The target is the ribonuclease VapC from Alphaproteobacteria: MTHILDTNIAIHLRDGDPLVTSKATALEGPVLLSIISRVELEGGVYRESSEAGGRRARLDAMLRALPVLDFDREAADAYRTIIETAGYSRRKILDRMIAAQALVHRAALVTRNAADFQDIPGLILVEW

The starting antibody Fv, numbered sequentially along each chain: VH: DVQLQESGPSLVKPSQTLSLTCSVTGDSITDNSWSWIRKFPGNRLEYMGFVNKSGKSYYNPSLKSRISITRDTSKNQYYLDLNSVTTEDTATYYCANISGGYWGQGTLVTVSA VL: DIVLTQSPATLSVTPGNSVSLSCRASQSIELNLHWYQQKSHESPRLLIKYASQSESGIPSRFSGSGSGTDFTLSINSVETEDFGMYFCQQYYTWYLTFGGGTKLEIK

Predicted starting complex, target first:
Amino acid sequence: MTHILDTNIAIHLRDGDPLVTSKATALEGPVLLSIISRVELEGGVYRESSEAGGRRARLDAMLRALPVLDFDREAADAYRTIIETAGYSRRKILDRMIAAQALVHRAALVTRNAADFQDIPGLILVEW
Amino acid sequence: DVQLQESGPSLVKPSQTLSLTCSVTGDSITDNSWSWIRKFPGNRLEYMGFVNKSGKSYYNPSLKSRISITRDTSKNQYYLDLNSVTTEDTATYYCANISGGYWGQGTLVTVSA
Amino acid sequence: DIVLTQSPATLSVTPGNSVSLSCRASQSIELNLHWYQQKSHESPRLLIKYASQSESGIPSRFSGSGSGTDFTLSINSVETEDFGMYFCQQYYTWYLTFGGGTKLEIK
Repeated sequence: MTHILDTNIAIHLRDGDPLVTSKATALEGPVLLSIISRVELEGGVYRESSEAGGRRARLDAMLRALPVLDFDREAADAYRTIIETAGYSRRKILDRMIAAQALVHRAALVTRNAADFQDIPGLILVEW
Repeated sequence: DVQLQESGPSLVKPSQTLSLTCSVTGDSITDNSWSWIRKFPGNRLEYMGFVNKSGKSYYNPSLKSRISITRDTSKNQYYLDLNSVTTEDTATYYCANISGGYWGQGTLVTVSA
Repeated sequence: DIVLTQSPATLSVTPGNSVSLSCRASQSIELNLHWYQQKSHESPRLLIKYASQSESGIPSRFSGSGSGTDFTLSINSVETEDFGMYFCQQYYTWYLTFGGGTKLEIK
């Protein structure tokens, strides 16, 4: 089964969190990174200048290891369906864009906070 | 912990409206979707509908002409109204957040003359 | 409507034996099938989500399997506390449905 990481999981994986790394290694099938998560990770590289070099190197290593999934028209259509049923939430736009990608690609969404996604029908969640 | 508690009458006459309240503690009702489910004699479960985070409601097509699910965010409560009840509406009624696995204790409503 | 058909309707078992409960969907629901237990005078309790993922605090003797249209809940070495109703439930679309239930009773 294909898995897609939410941004929080991706951050912990970039930073070498041993529990997250162990669980990610144990997943069967492809593991993908959302373009939405990559954009957020790119911004995080430069948030504090003293850590930019280390974060750059770790992000580059992650991008070499994980295919990045683009956000296309089908994902946008799936996002519309999510907000029609679950209701609009400004705070959840980015997370729901990732969930939309998971729906289109029939991937399980890996998250530490399943409650944020449990109102999306058809979405398969893996809670770490 | 999220807790849900049903309240309302235990006896309703045929042709009347069944009205129930669900009180939610431990979460804001604007942060989730909240459902009504009923269990008939003989243990069959029926999903009745839900109200989503924006307050829009969705109903089981078999009940669509008779059901209303609404909420009051200031009281952290949501409601079931089922119109024109018959004895076939006798059931134990549950409020729930199904995706989160939270259910109320249930309230038996008997529809009888 | 996605119809979930549970079989058998009633399953009599001696404690210590193992059982399997079936749920069949009228169309593919991928892994979007969940299992509930309901004992007399209690609320339904979520056991298994997404066909095979055990809910926190659920005894390891409960396990789920299947995908698409055919799903199984297995209970290894049934205990006296396990008797009651078991329901499958789908959330593949916003309009979720339940199976008719399987009653697990003492033989």

All structures and binding outcomes here are computational predictions, and none has been measured.

## Round 1: VL 93

VL T93, in CDR-L3, only grazes target P121. Does removing its side chain with T93->G matter?

Predicted binding is greatly reduced, and no reliable bound arrangement emerges. So faint a contact cannot explain this; glycine may make the loop too flexible. The starting design remains the incumbent.

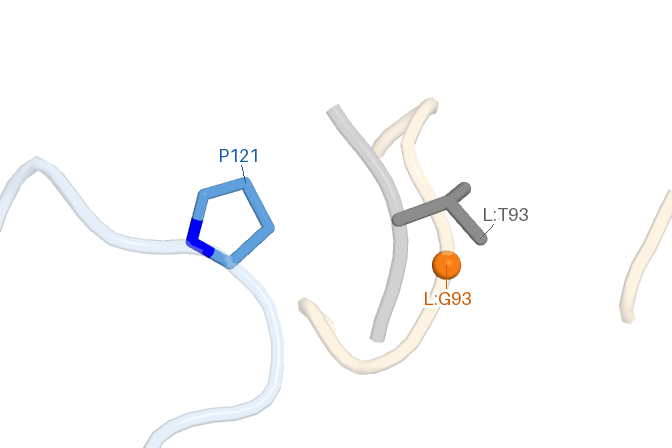
VL T93->G beside target P121, with the old side chain gray, the new one orange and target residues blue. Here and below, any dashes link polar atoms that lie close in one sampled model; some don't hold up in repeat predictions, and the text doesn't count them.

## Round 2: VH 52

VH N52, in CDR-H2, hydrogen-bonds to the backbone of target T85 and rests against A86. What does N52->T do?

It sharply reduces predicted binding, leaving the docking uncertain. Threonine is polar too, but its shorter, branched side chain probably cannot reproduce the amide's bond. N52 stays.

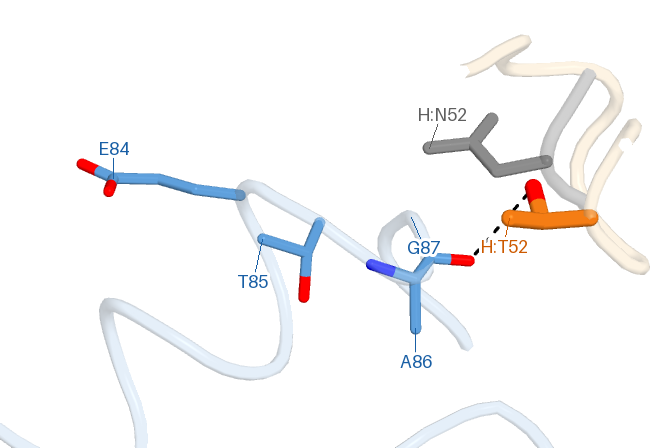
VH N52->T near target E84, T85, A86 and G87.

## Round 3: VL 50

VL Y50, in CDR-L2, lies against target I124 and L125 and hydrogen-bonds to the L123 backbone. How does Y50->V fare on this hydrophobic strand?

Predicted binding is much reduced, with no dependable placement on the target. Valine is hydrophobic but probably cannot cover the surface that the ring does. Y50 is kept.

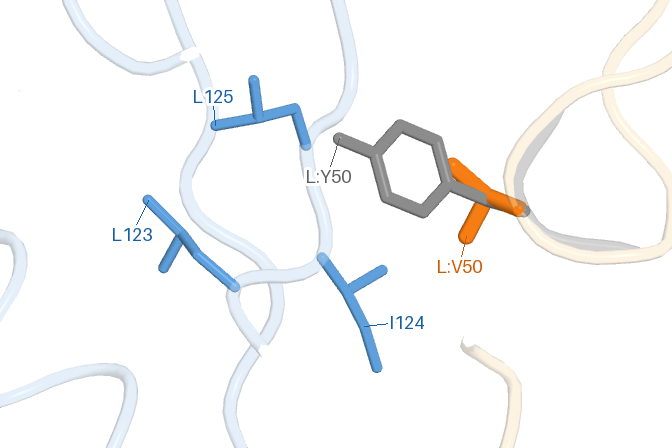
VL Y50->V, overlaid on the earlier pose, with target L123, I124 and L125.

## Round 4: VL 91

VL Y91, in CDR-L3, contacts target P121, hydrogen-bonds to the D119 backbone and pairs main chains with G122. What follows from Y91->M?

A large reduction in predicted binding follows, and the complex becomes uncertain. Methionine offers neither a flat ring to set against proline nor a hydroxyl, and either loss could matter. The incumbent stands.

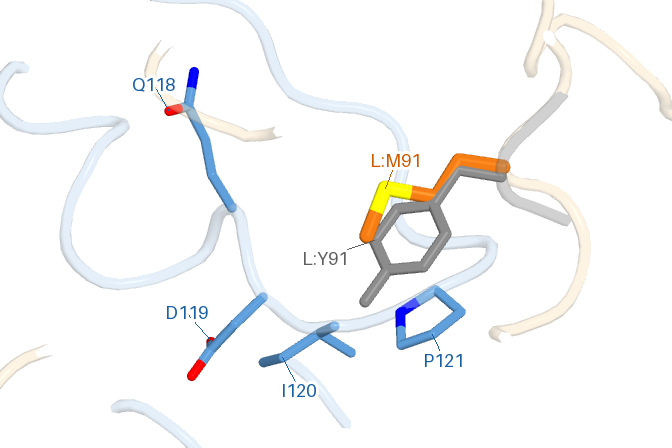
VL Y91->M near target Q118, D119, I120 and P121.

## Round 5: VH 100 and VL 50

VH G100, in CDR-H3, brushes target Q118, while VL Y50 meets L123, I124 and L125. What happens with VH G100->S / VL Y50->M?

The pair is dropped, as predicted binding is greatly reduced and no trustworthy pose appears. Losing the tyrosine could suffice, given round 3, but the serine's part is unknown.

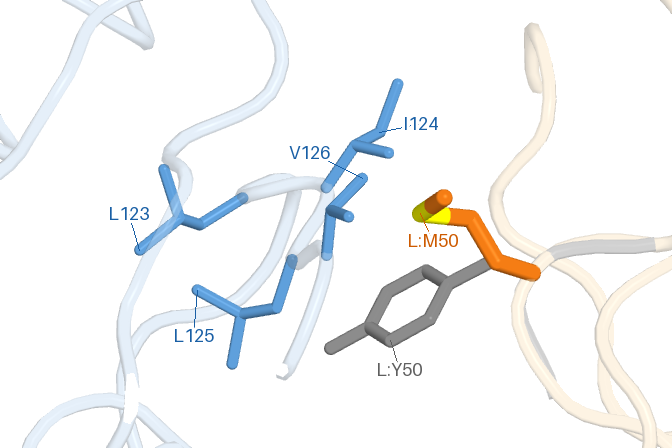
VL Y50->M, overlaid on the earlier pose, with target L123 through V126.

## Round 6: VH 33 and 52

VH S33, in CDR-H1, lightly touches target D119, and VH N52 holds T85 and A86. How does S33->H / N52->T change things?

Predicted binding is heavily reduced, without a settled docking, so neither is retained. N52->T did this alone, which leaves the histidine's own effect unclear.

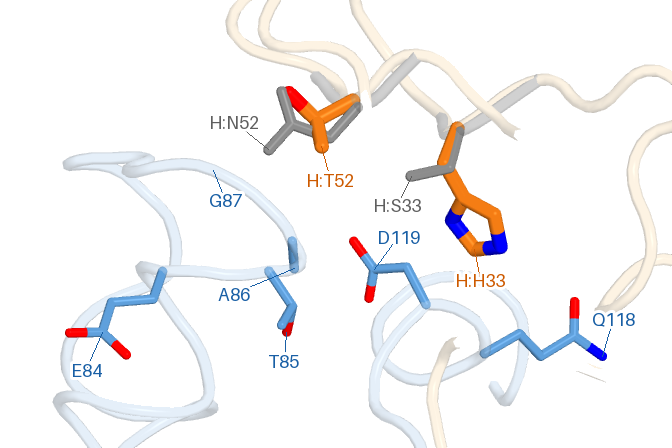
VH S33->H / N52->T, overlaid on the earlier pose, with target E84 through G87, Q118 and D119.

## Round 7: VL 91 and 94

In CDR-L3, VL Y91 engages target D119, P121 and G122, and VL W94 leans on T85. Where does Y91->L / W94->H lead?

It leads to greatly reduced predicted binding and an unreliable complex. Leucine, like methionine, lacks tyrosine's ring and hydroxyl, though the smaller histidine at 94 may contribute. The incumbent is unaltered.

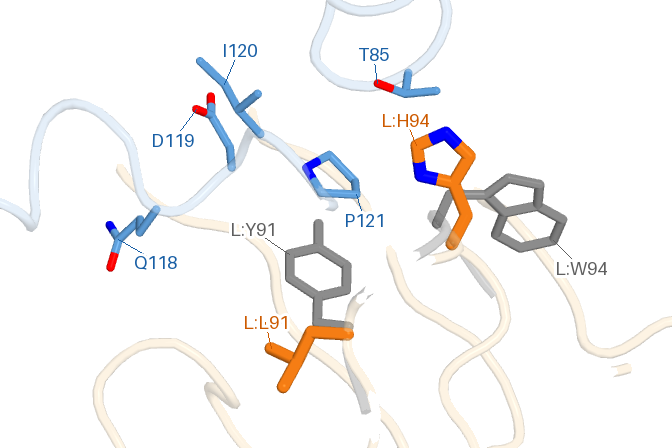
VL Y91->L / W94->H near target T85 and Q118 through P121.

## Round 8: VH 32

VH N32, in CDR-H1, makes no lasting contact with the target. Does N32->R make a difference?

Predicted binding is greatly improved, and this design becomes the incumbent. R32 hydrogen-bonds to target Q118. Its neighbour VH S33 now packs against D119 and bonds to it through the main chain, while VH K53 gains contact with G87. The salt bridge from VH K53 to D119 disappears, as does the bond from VH S99 to the Q118 backbone.

Arginine's length and hydrogen-bond donors probably let it reach a polar partner that asparagine misses, helping CDR-H1 settle against this target loop.

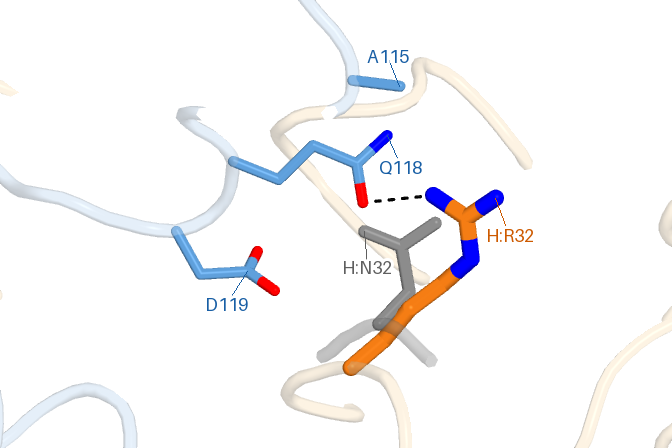
VH N32->R with target A115, Q118 and D119.

## Round 9: VH 58 and VL 92

VH Y58, in CDR-H2, contacts target T85 and hydrogen-bonds to the E84 backbone. VL Y92, in CDR-L3, pairs main chains with G122. What comes of VH Y58->K / VL Y92->F?

Predicted binding is improved, and both substitutions join the incumbent. VL F92 keeps the main-chain bond, which needs no hydroxyl, while VH K58 only skims E84 and T85. VH F50 now contacts T85 as VL W94 lets go, and VH K53 reaches S89. Repacking around T85 may help, but neither substitution can be credited alone.

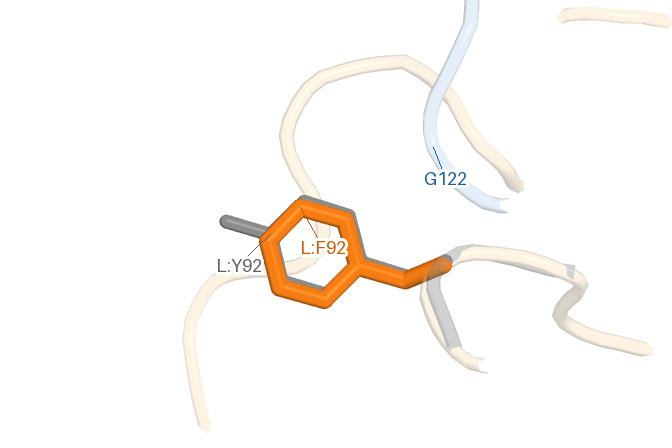
VL Y92->F beside target G122.

## Round 10: VL 50

In the incumbent, VL Y50 still covers target I124 and L125, though without its bond to L123. What is the effect of Y50->L?

Predicted binding is sharply reduced, with no credible pose, so tyrosine stays. Together with the valine and methionine variants, this suggests that the broad aromatic face matters more than hydrophobicity alone.

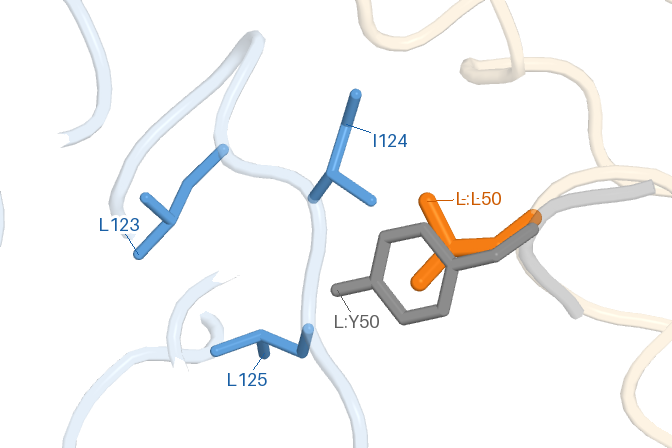
VL Y50->L with target L123, I124 and L125.

## Round 11: VH 53 and VL 92

VH K53, in CDR-H2, pairs main chains with target A86 and touches A86, G87 and S89, close to the positive R91, K92 and R96. VL F92 bonds to the G122 backbone. How does VH K53->D / VL F92->Q perform?

Predicted binding is reduced, and the incumbent holds. VH D53 forms salt bridges with target R91 and K92 but sits near the negative D119, and VL Q92 keeps its backbone bond. VH N52 and K56 gain bonds to the target backbone, yet VH R32 loses Q118 and VH S33 loses D119, touching Q118 instead. Disturbing these CDR-H1 contacts may outweigh the new charge pairing, although losing the ring at VL 92 could also count.

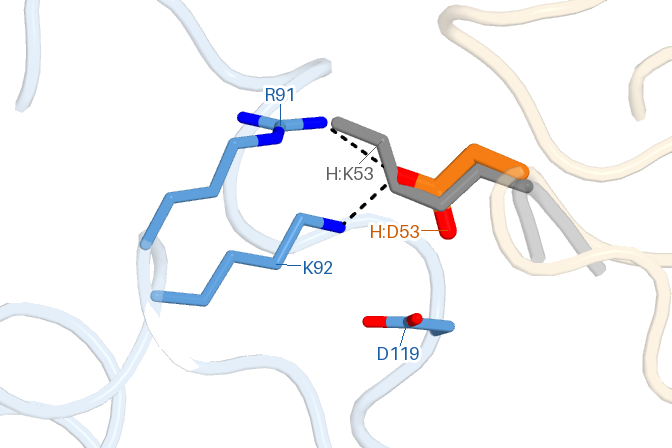
VH K53->D with target R91, K92 and D119, the old binder overlaid on the new pose.

## Round 12: VH 54

VH S54, in CDR-H2, hydrogen-bonds to the backbone of target Y88. What does S54->N bring?

Predicted binding is essentially unchanged, so serine remains. N54 preserves the bond and packs against G87 and Y88, while VH N52 loses touch with G87. Either small polar side chain seems able to serve here.

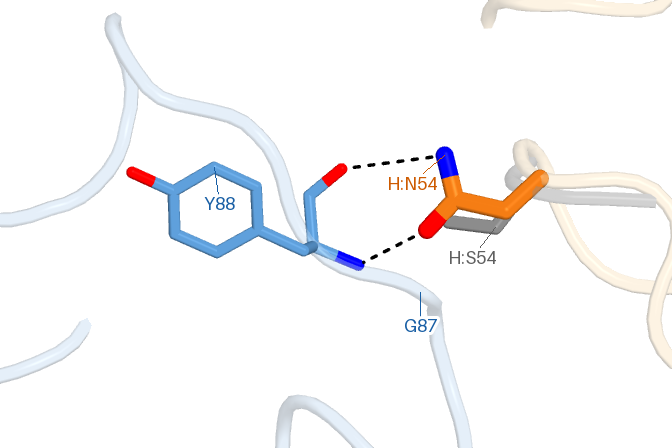
VH S54->N beside target G87 and Y88.

## Round 13: VH 52 and 54

VH N52 bonds to the target T85 backbone and contacts A86 and G87, while VH S54 bonds to the Y88 backbone. What results from N52->T / S54->Y?

With predicted binding greatly reduced and the docking unresolved, the pair is discarded. N52->T is again a sufficient explanation, so this says little about tyrosine at 54.

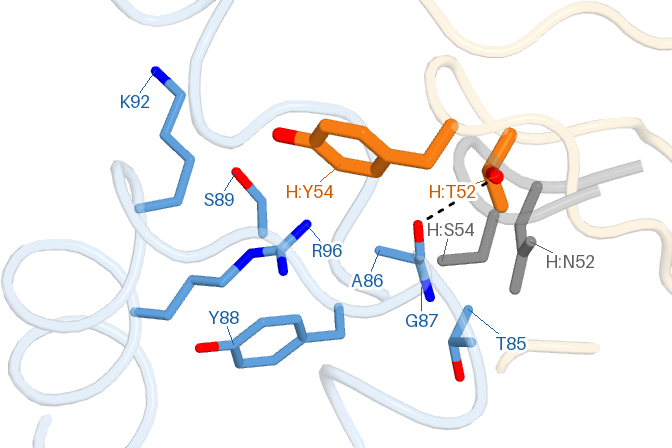
VH N52->T / S54->Y near target T85 through S89, K92 and R96.

## Round 14: VL 93

VL T93 still makes only glancing contact with target P121. How does T93->G behave in the present incumbent?

Once more, predicted binding is much reduced and no pose is reliable. The contacts offer no explanation, but the repeat supports a role in shaping CDR-L3. Threonine is retained.

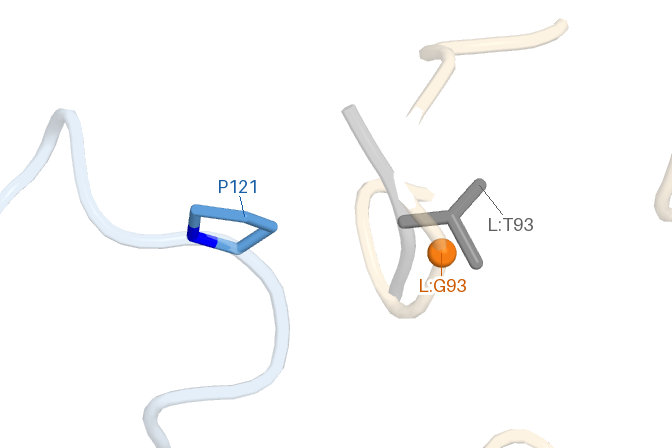
VL T93->G beside target P121.

## Round 15: VH 53 and VL 32

VH K53 lies along target A86, G87 and S89, near several positive charges. VL N32, in CDR-L1, touches G122 and hydrogen-bonds to its backbone. What does VH K53->S / VL N32->V produce?

Predicted binding is about unchanged, and the incumbent continues. VH S53 keeps the main-chain pairing with A86 and adds a side-chain bond to that backbone, while VL V32 touches G122 without bonding. VH D31 gains a main-chain bond to target K92. VH R32 trades its Q118 bond for contact with A115, near the like-charged K92, and VH S33 and N52 lose some packing. Relief from lysine's repulsion may offset the losses.

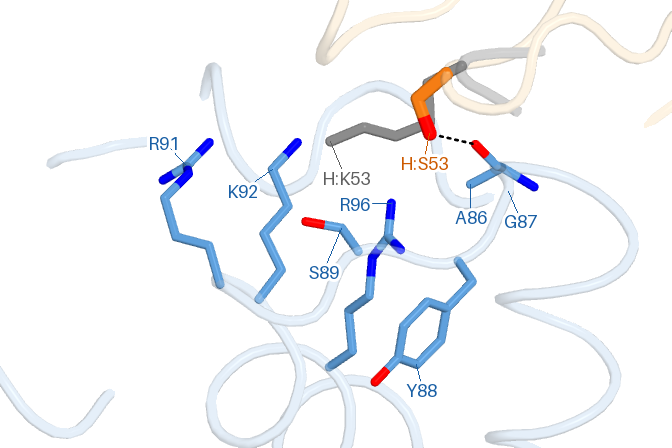
VH K53->S with target A86 through S89, R91, K92 and R96.

## Round 16: VL 31 and 92

VL L31, in CDR-L1, nestles against target M1 and I124, and VL F92 pairs main chains with G122. What is the result of L31->W / F92->I?

Predicted binding is greatly reduced, and neither is adopted. W31 reaches the same partners as leucine, but I92 loses the backbone bond and only brushes P121 and G122. VL N32 also loses its G122 bond, and VH K53 moves away from S89 and R91. Branched isoleucine or bulky tryptophan may push the light chain off G122.

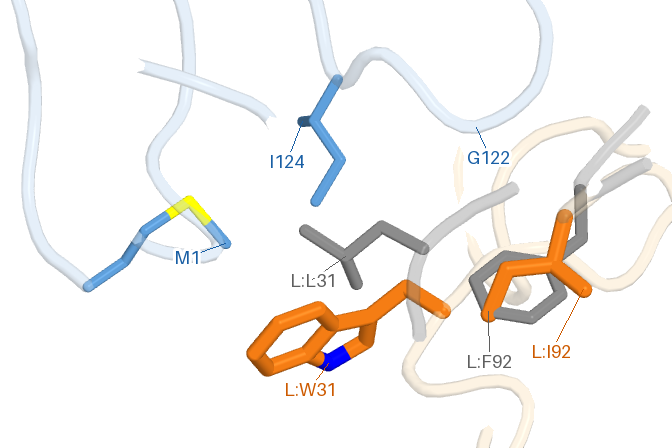
VL L31->W / F92->I with target M1, G122 and I124.

## What the predictions favor

The best design comes from round 9. It carries VH N32->R / VH Y58->K / VL Y92->F, and its predicted binding is greatly improved over the start, with a confidently modelled interface.

Its sequence is: VH: DVQLQESGPSLVKPSQTLSLTCSVTGDSITDRSWSWIRKFPGNRLEYMGFVNKSGKSKYNPSLKSRISITRDTSKNQYYLDLNSVTTEDTATYYCANISGGYWGQGTLVTVSA VL: DIVLTQSPATLSVTPGNSVSLSCRASQSIELNLHWYQQKSHESPRLLIKYASQSESGIPSRFSGSGSGTDFTLSINSVETEDFGMYFCQQYFTWYLTFGGGTKLEIK

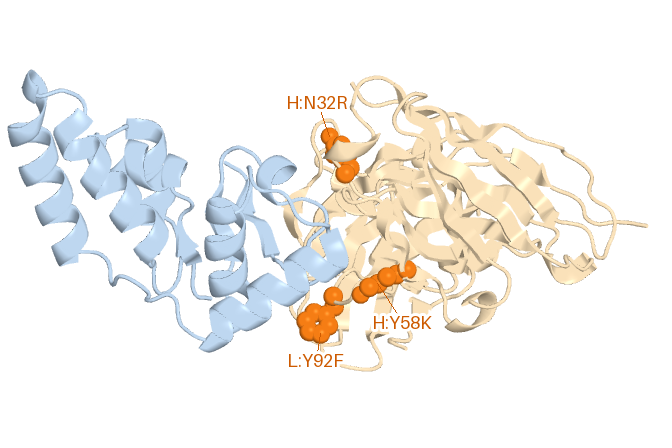
The final complex, with the target pale blue, the binder pale orange and side chains that differ from the start as orange spheres.

The predictions favor a binder that reads the target's exposed backbone. Along target Q118 to L125, they favor tyrosine at VL 91 against P121, tyrosine at VL 50 over I124 and L125, and a main-chain bond from VL 92 to G122, with phenylalanine there in the best design. Arginine at VH 32, long enough to reach Q118, gives the clearest single gain.

Along target T85 to Y88, they favor asparagine at VH 52 and accept serine or asparagine at VH 54. Salt bridges from VH D31 to target R91 and VL E30 to target R106 persist, as does VL L31 against target M1 and I124, though none is tested alone.

The changes to avoid are aliphatic replacements for the tyrosines at VL 50 and 91, threonine at VH 52 and glycine at VL 93. New salt bridges do not guarantee better predicted binding when neighbouring contacts are lost, and a residue that hardly meets the target may still be needed.